Side-chain changes in a minibinder against a Salinibacterium DUF4166 protein

The target is a DUF4166 domain-containing protein from Salinibacterium.

Target sequence: MTTSVYARALGDRFGMLHPELRRWFDSTTSVSGHGVFSEVGPRHRWLRPAFAAASRIGLLFAEQGRDVPFDVTMSPAGGNTVATRRVLHFATGSRVISDTTRVARGRLIDAHARGRLKVEMTPDVVDGALIVVSARARFMLGRCPCPVPSPRVQLRHAWDETREVHTIDVSVRVPVLGEVFGYRGHFVGPHA

Starting binder sequence: LSPAFRERLASQLAELRETRRRSGSVEEAPEAMSRVFERLFARVDDDDDLLVLFFSFFSFLSSR

Predicted structure:
Amino acid sequence: MTTSVYARALGDRFGMLHPELRRWFDSTTSVSGHGVFSEVGPRHRWLRPAFAAASRIGLLFAEQGRDVPFDVTMSPAGGNTVATRRVLHFATGSRVISDTTRVARGRLIDAHARGRLKVEMTPDVVDGALIVVSARARFMLGRCPCPVPSPRVQLRHAWDETREVHTIDVSVRVPVLGEVFGYRGHFVGPHA
Amino acid sequence: LSPAFRERLASQLAELRETRRRSGSVEEAPEAMSRVFERLFARVDDDDDLLVLFFSFFSFLSSR
């Protein structure tokens, strides 16, 4: 029996997740969902050129929107890795975002920018919700890892009992500027 | 980064510091800096350099 990436990262705390979150995160096969981001993208218009440039290597995106439909698929990608693919349906066209998450010694390691950026993340469970917070980041100059000052990245994934949906809130914060990028919304799943 | 690109970057950063000094950190300073960095981003072809420039941009803006 293969244990899920999140079950391995959380250990005993995995059982503290809301049952619907456990259903999503404990799958050993692909799970899919769909929903709406109530808001998404860079938090200031003047940040858009930076995020447009970064999108050329698969690091986030410059599109901003409200009420943006999306699809999400989380798939096993090896014994200790899960791949996440999101398709955001902006009015201007669809944007595909892909990343992989690997578990190592109770930490999650997200790979972004087609492997050029690795972010160590610490998972926890609070009131049945999954909280994941960045610890350190490094980028790969060729094959040489170089540490970088990490922005503060926080993900909250919870279950809304009233609406019977998953909720997602992701924020990226930097000193002085506060939140520079984020997305928040809800989705239903897994689908059959 | 090429020597010509590094010289242009140094010149642009000097101009940004002068603008910040004169304006006293008014709201328009972030947009002026963004326009300078937009030009720099447009000239970067290498993915590693683009990542470096991306983090340099935020480091510059957060250094207050």

All structures and binding effects described here are computed predictions, and none has been measured.

1. The first mutant makes three changes to the starting binder, which serves as the reference: E31R, F41A and V44I. Binder E31 lies against target W46 and F41 against target A50 and A53, while the backbones of F41 and V44 hydrogen-bond to target R56. The modelled interaction is essentially unchanged, and the reference stays. R31 still meets W46 and both hydrogen bonds survive. Binder F37 takes up A50 and other contacts shift, so gains and losses may cancel.

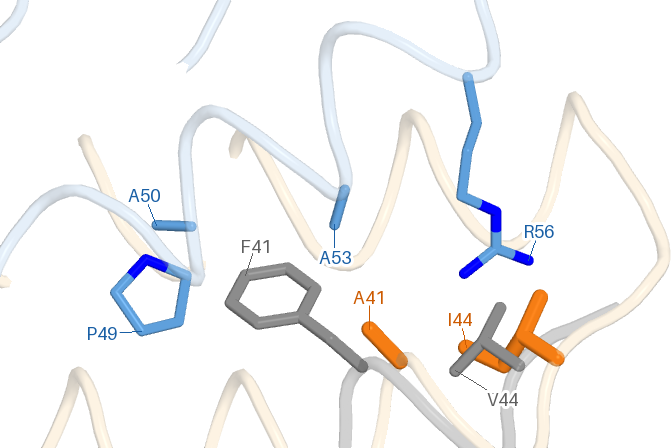
F41A and V44I near target P49, A50, A53 and R56, with old side chains in gray, new ones in orange and target residues in blue. These views use one predicted model apiece and draw its polar contacts as dashes; the text follows the consensus of the predictions, so the two can differ.

2. S23G alters a binder loop residue that has no lasting contact with the target, and V44I again replaces the valine whose backbone bonds to target R56. The modelled interaction gets weaker. The mutant cannot be placed reliably on the target, so contacts offer no explanation, although glycine might loosen the loop.

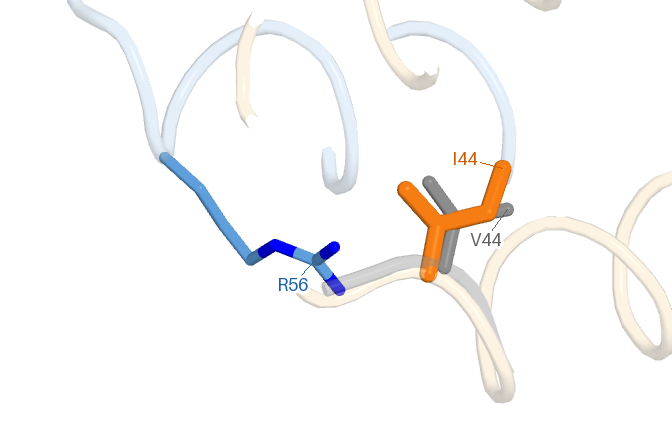
V44I beside target R56.

3. E31R is now made alone, reversing the charge of a residue that rests on target W46. This weakens the modelled interaction and leaves the binding geometry uncertain. Since the first mutant carries the same change at no net cost, one of its companions there, possibly F41A, may compensate.

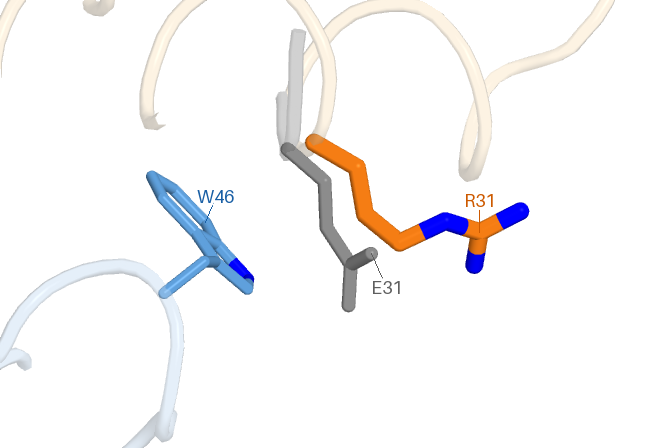
E31R beside target W46.

4. R64Y replaces the binder's terminal arginine, which only grazes target V176. The modelled interaction becomes much weaker, and no dependable arrangement of the complex emerges. So slight a contact does not account for so large a loss.

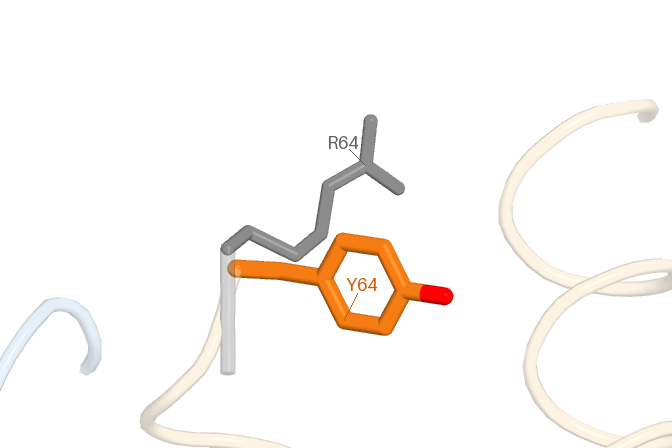
R64Y, with no target residue near enough to be drawn.

5. E38D and F41V shorten two side chains in the binder's second helix, where E38 touches target P49 and F41 covers target A50 and A53. The result is a weaker modelled interaction with no well-defined binding mode. Aspartate and valine are both relatively poor helix formers, which may matter, but their effects cannot be separated.

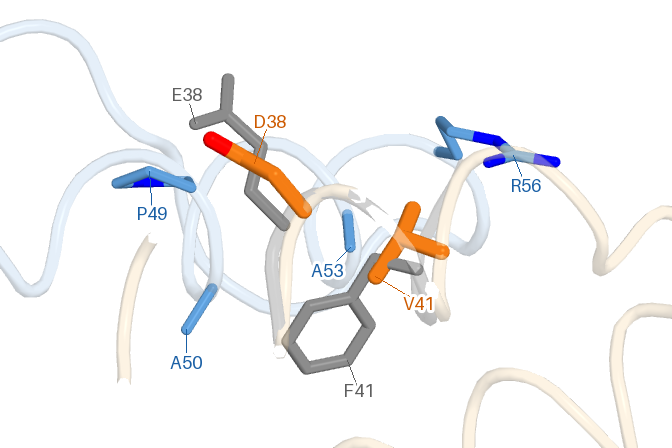
F41V and E38D with target P49, A50, A53 and R56.

6. E38F puts an aromatic ring in place of the glutamate next to target P49. The modelled interaction stays about level, and the starting binder remains the reference. F38 also rests on P49, while the backbone bond from binder F41 to target R56 disappears. The proline contact apparently does not require a charge.

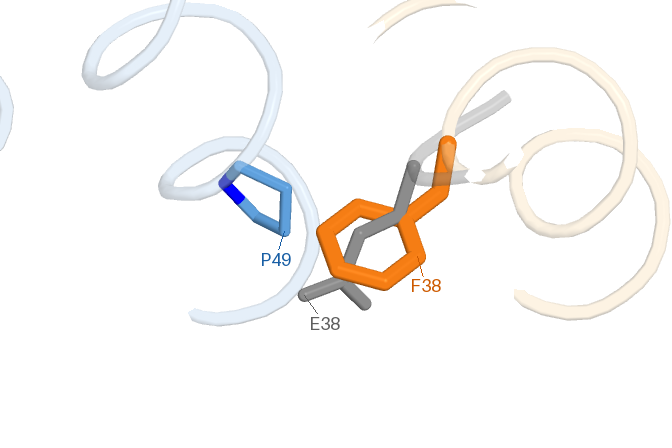
E38F beside target P49.

7. This mutant combines S11E, P30N and F41A. Binder S11 has no steady partner on the target, P30 touches target W46, and F41 lies over target A50 and A53. The modelled interaction gets much stronger, and the mutant becomes the reference. N30 keeps W46, and A41 keeps the backbone bond to target R56. Binder F37 now covers A50 and A53, and F55 reaches target L59, although L50 leaves target I57. Removing the ring at 41 may let F37, one helical turn away, settle onto the small alanine side chains. Yet F41A brings no net gain in the first mutant, so the credit belongs to the combination.

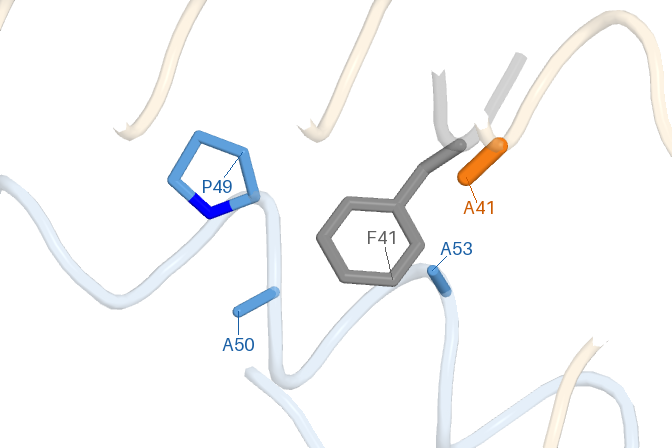
F41A with target P49, A50 and A53.

8. L1M and D45S change two binder loop residues, neither in regular contact with the target. The modelled interaction strengthens, and both changes pass into the reference. M1 and S45 also lack steady contacts, but binder V52 gains one with target L141. An indirect effect on how the third helix sits is possible, though the cause is unclear.

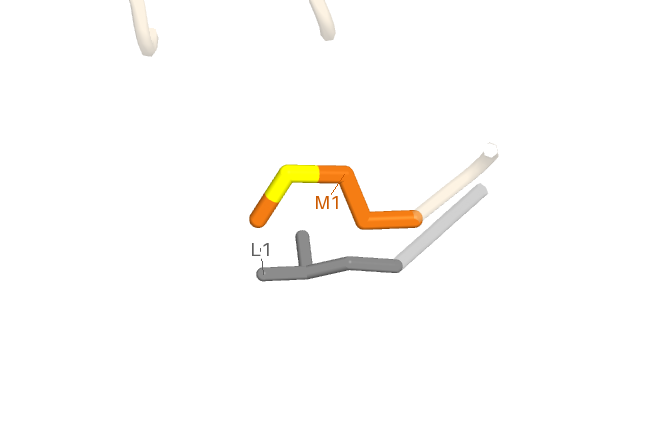
L1M, with no target residue within drawing distance.

9. L61T replaces a leucine of the third helix that spans target W46 and L177. The modelled interaction weakens. T61 only brushes L177, and binder S62 loses its hydrogen bond to the backbone of target P175, although binder F57 picks up W46. Threonine is probably too short and polar to bridge these two hydrophobic side chains.

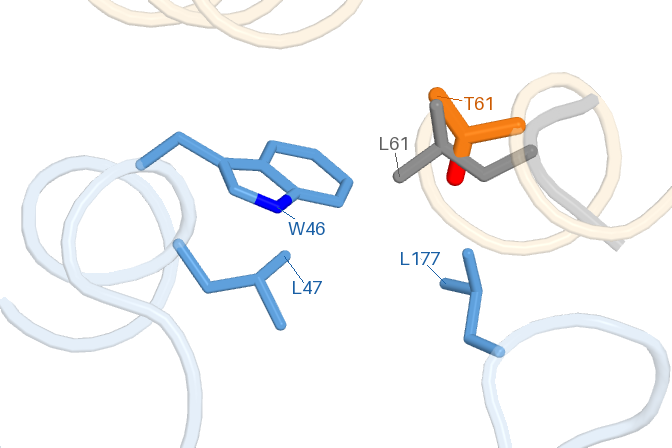
L61T with target W46, L47 and L177.

10. F37L, E38R and F57Y are made together. In the reference, F37 covers target A50 and A53, E38 meets target P49, and F57 also touches A50. A weaker modelled interaction follows. R38 and Y57 keep the old partners, whereas L37 reaches only A50. The missing A53 contact is a plausible cause, though no change is isolated.

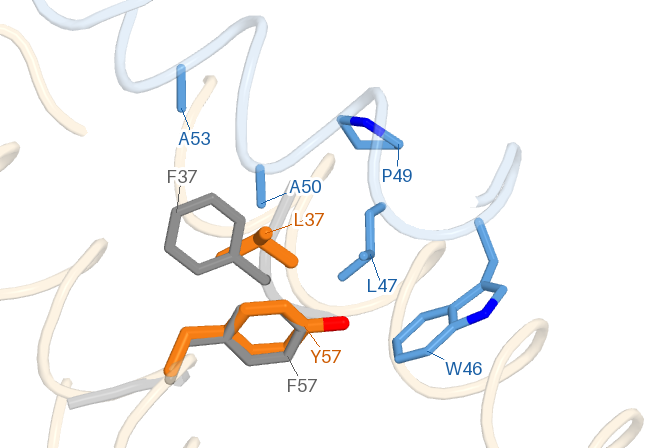
F37L and F57Y with target W46, L47, P49, A50 and A53.

11. The next changes are F37Y, V52A and F54T. Binder F37 sits on target A50 and A53, V52 on target F139 and L141, and F54 among target A50, F51, A54 and L59. The modelled interaction is far weaker. Y37 keeps its partners and adds target P49, but binder A52 scarcely reaches F139, and T54 only skims A50 and A54. The likeliest reason is lost hydrophobic packing where the two side chains shrink.

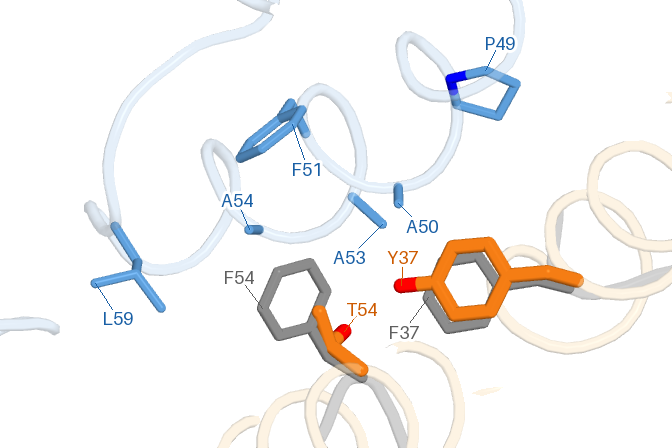
F37Y and F54T with target P49, A50, F51, A53, A54 and L59.

12. Q12L changes a glutamine in the binder's first helix that makes no persistent target contact. The modelled interaction gets stronger, making this mutant the reference. L12 gains no steady contact either, so the interface does not explain the improvement. Leucine may stabilize the helix or its packing within the binder.

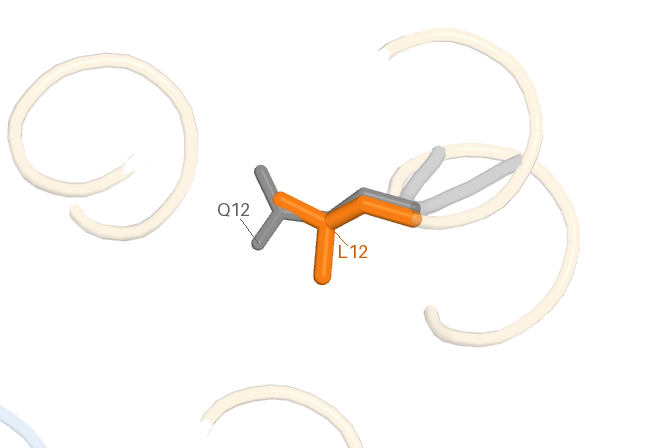
Q12L, with no target residue close enough to appear.

13. A42W enlarges an alanine that lightly touches target R56, and L50H replaces a leucine lying against target A53 and R56. Together they make the modelled interaction much weaker. W42 leans on R56, while H50 hydrogen-bonds to R56 and the A53 backbone and touches target I57. However, binder F37, F54 and F58 lose target A53, A50 and V180, respectively. The added bulk or polarity seems to disturb nonpolar packing that the new bonds cannot replace.

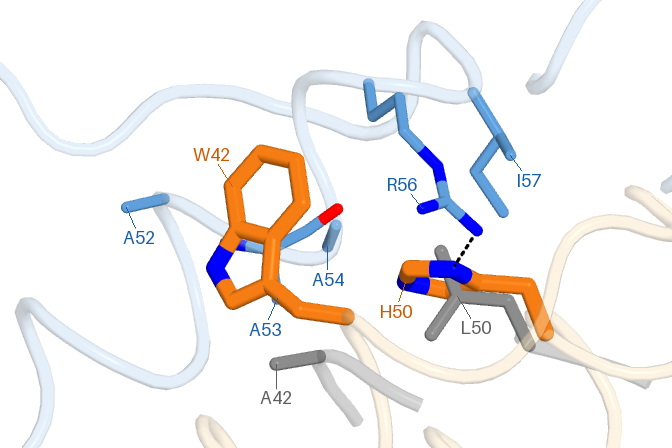
L50H and A42W with target A52, A53, A54, R56 and I57.

14. E38R returns alongside F55Y. Binder E38 adjoins target P49, and F55 nestles among target L59, L117 and F139. There is little difference in the modelled interaction, and neither change is kept. R38 stays on P49. Y55 retains F139 but trades the leucines for target V148 and P149, hydrogen-bonding to the P149 backbone in what may be an even exchange. The tolerance of R38 here suggests that the tenth mutant suffers from its other changes.

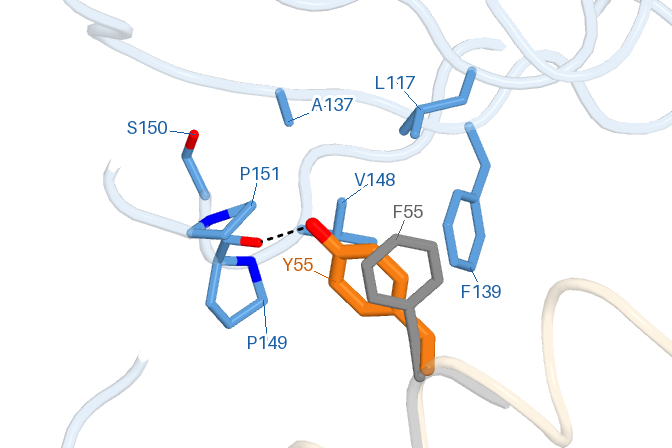
F55Y with target L117, A137, F139, V148, P149, S150 and P151.

15. R6A removes a binder arginine with no stable target contact, and D47E lengthens an aspartate that touches target I57 and forms a salt bridge with target R116. The modelled interaction holds steady, so the reference stands. E47 keeps both partners and adds a salt bridge to target R114. The extra ion pair may be worth little once desolvation and side-chain ordering are paid for.

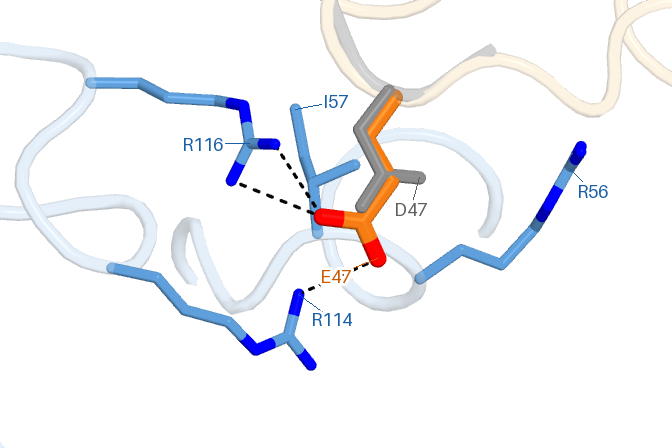
D47E with target R56, I57, R114 and R116.

16. F37M, E38W and S62V come together. Binder F37 covers target A50 and A53, E38 touches target P49, and S62 rests on target P175 and hydrogen-bonds to its backbone. The modelled interaction weakens sharply. W38 spreads over target P49, A52 and A53, but M37 holds only A50, and binder L50 and F58 lose target A53 and V180, respectively. V62, which has no hydroxyl, meets target L177 in place of P175. The lost ring, crowding by tryptophan and the missing hydrogen bond could each contribute.

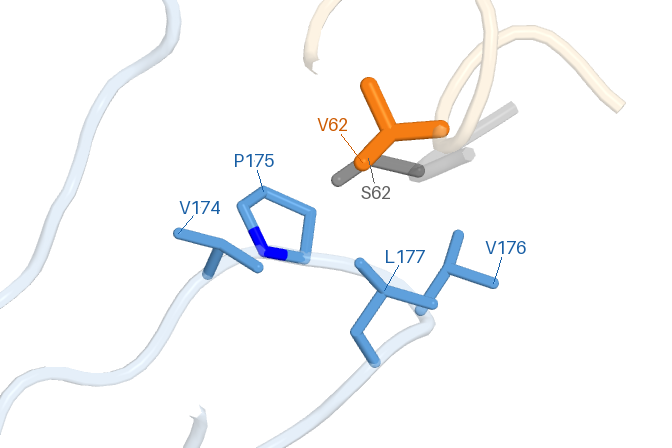
S62V with target V174, P175, V176 and L177.

17. L50I exchanges the leucine against target A53 and R56 for its isomer. The modelled interaction is about as strong as before, and the change is not adopted. I50 touches target R56 and I57, and binder F37 adds target P49. The site appears to accept a different shape in a nonpolar side chain of the same size.

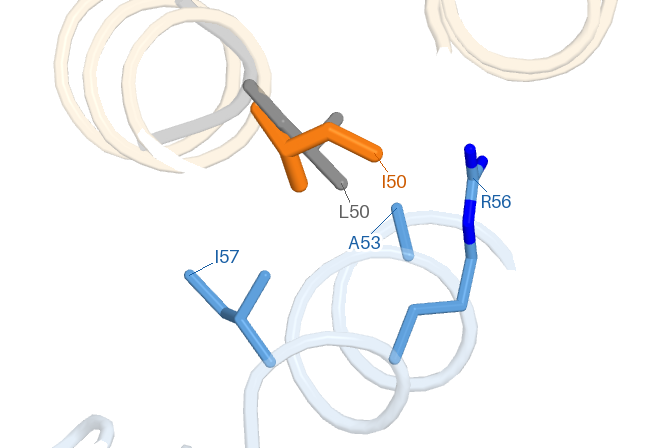
L50I with target A53, R56 and I57.

18. E38D shortens the glutamate on target P49, while L50E puts a carboxylate where leucine meets target A53 and R56. The modelled interaction gets much weaker, and the binder has no reliable position on the target. Burying a charge at 50 may cost more than nearby R56 can repay. E38D also occurs in the fifth mutant, however, and may share the responsibility.

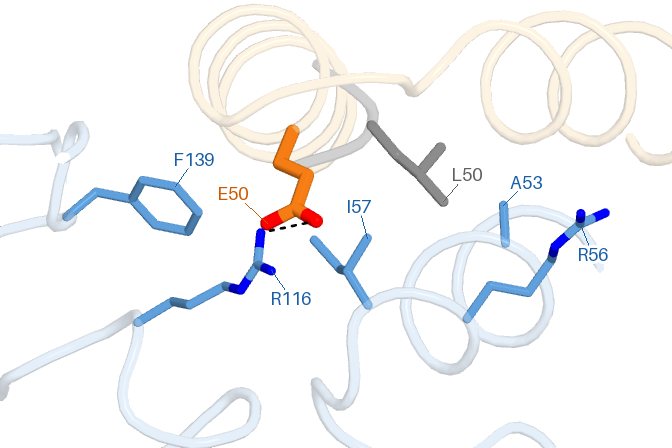
L50E with target A53, R56, I57, R116 and F139.

The best design is the twelfth mutant, which carries L1M, S11E, Q12L, P30N, F41A and D45S. Its interface is predicted with confidence, and its modelled interaction is much stronger than that of the starting binder.

Final binder sequence: MSPAFRERLAELLAELRETRRRSGSVEEANEAMSRVFERLAARVSDDDDLLVLFFSFFSFLSSR

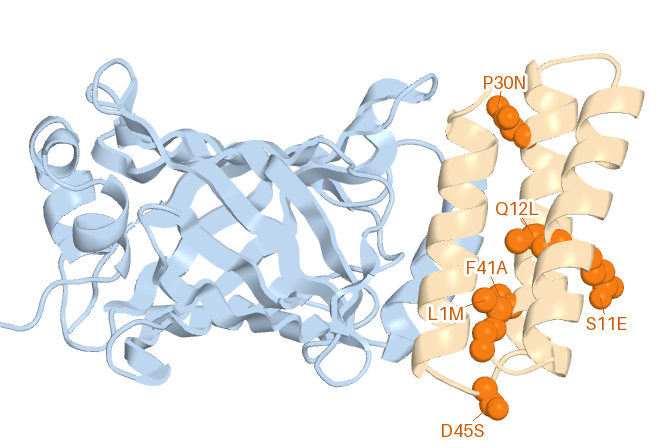
The final complex, with the target in pale blue, the binder in pale orange and side chains that differ from the start as orange spheres.

The predictions favor a broad hydrophobic face on the binder's third helix. Binder F54 fits among target A50, F51, A54 and L59, F58 among target L47, F51, L177 and V180, and L61 bridges target W46 and L177. Binder L51, V52 and F55 gather around target F139, with tyrosine apparently tolerated at 55. Binder position 50 suits leucine or isoleucine. On the second helix, the favored arrangement places F37 over target A50 and A53 with a small alanine at 41, while position 38 accepts glutamate, phenylalanine or arginine.

Polar contacts border this face in the favored model. Binder D47 and D48 pair with target R116, the backbone at 41 and 44 bonds to target R56, and S34 and S62 bond to the target backbone at W46 and P175. Most of these are never tested singly, and mutants that add further salt bridges or hydrogen bonds show no predicted gain.

The predictions argue against shortening L61 or putting tyrosine at 64, and against E31R alone in the starting binder. Less certainly, because the changes come in groups, they disfavor shrinking V52 and F54, polar residues at 50, aspartate at 38, and losing the ring at 37 or the hydroxyl at 62. They also favor attention to positions outside the interface, since leucine at 12 strengthens the modelled interaction without any steady contact with the target.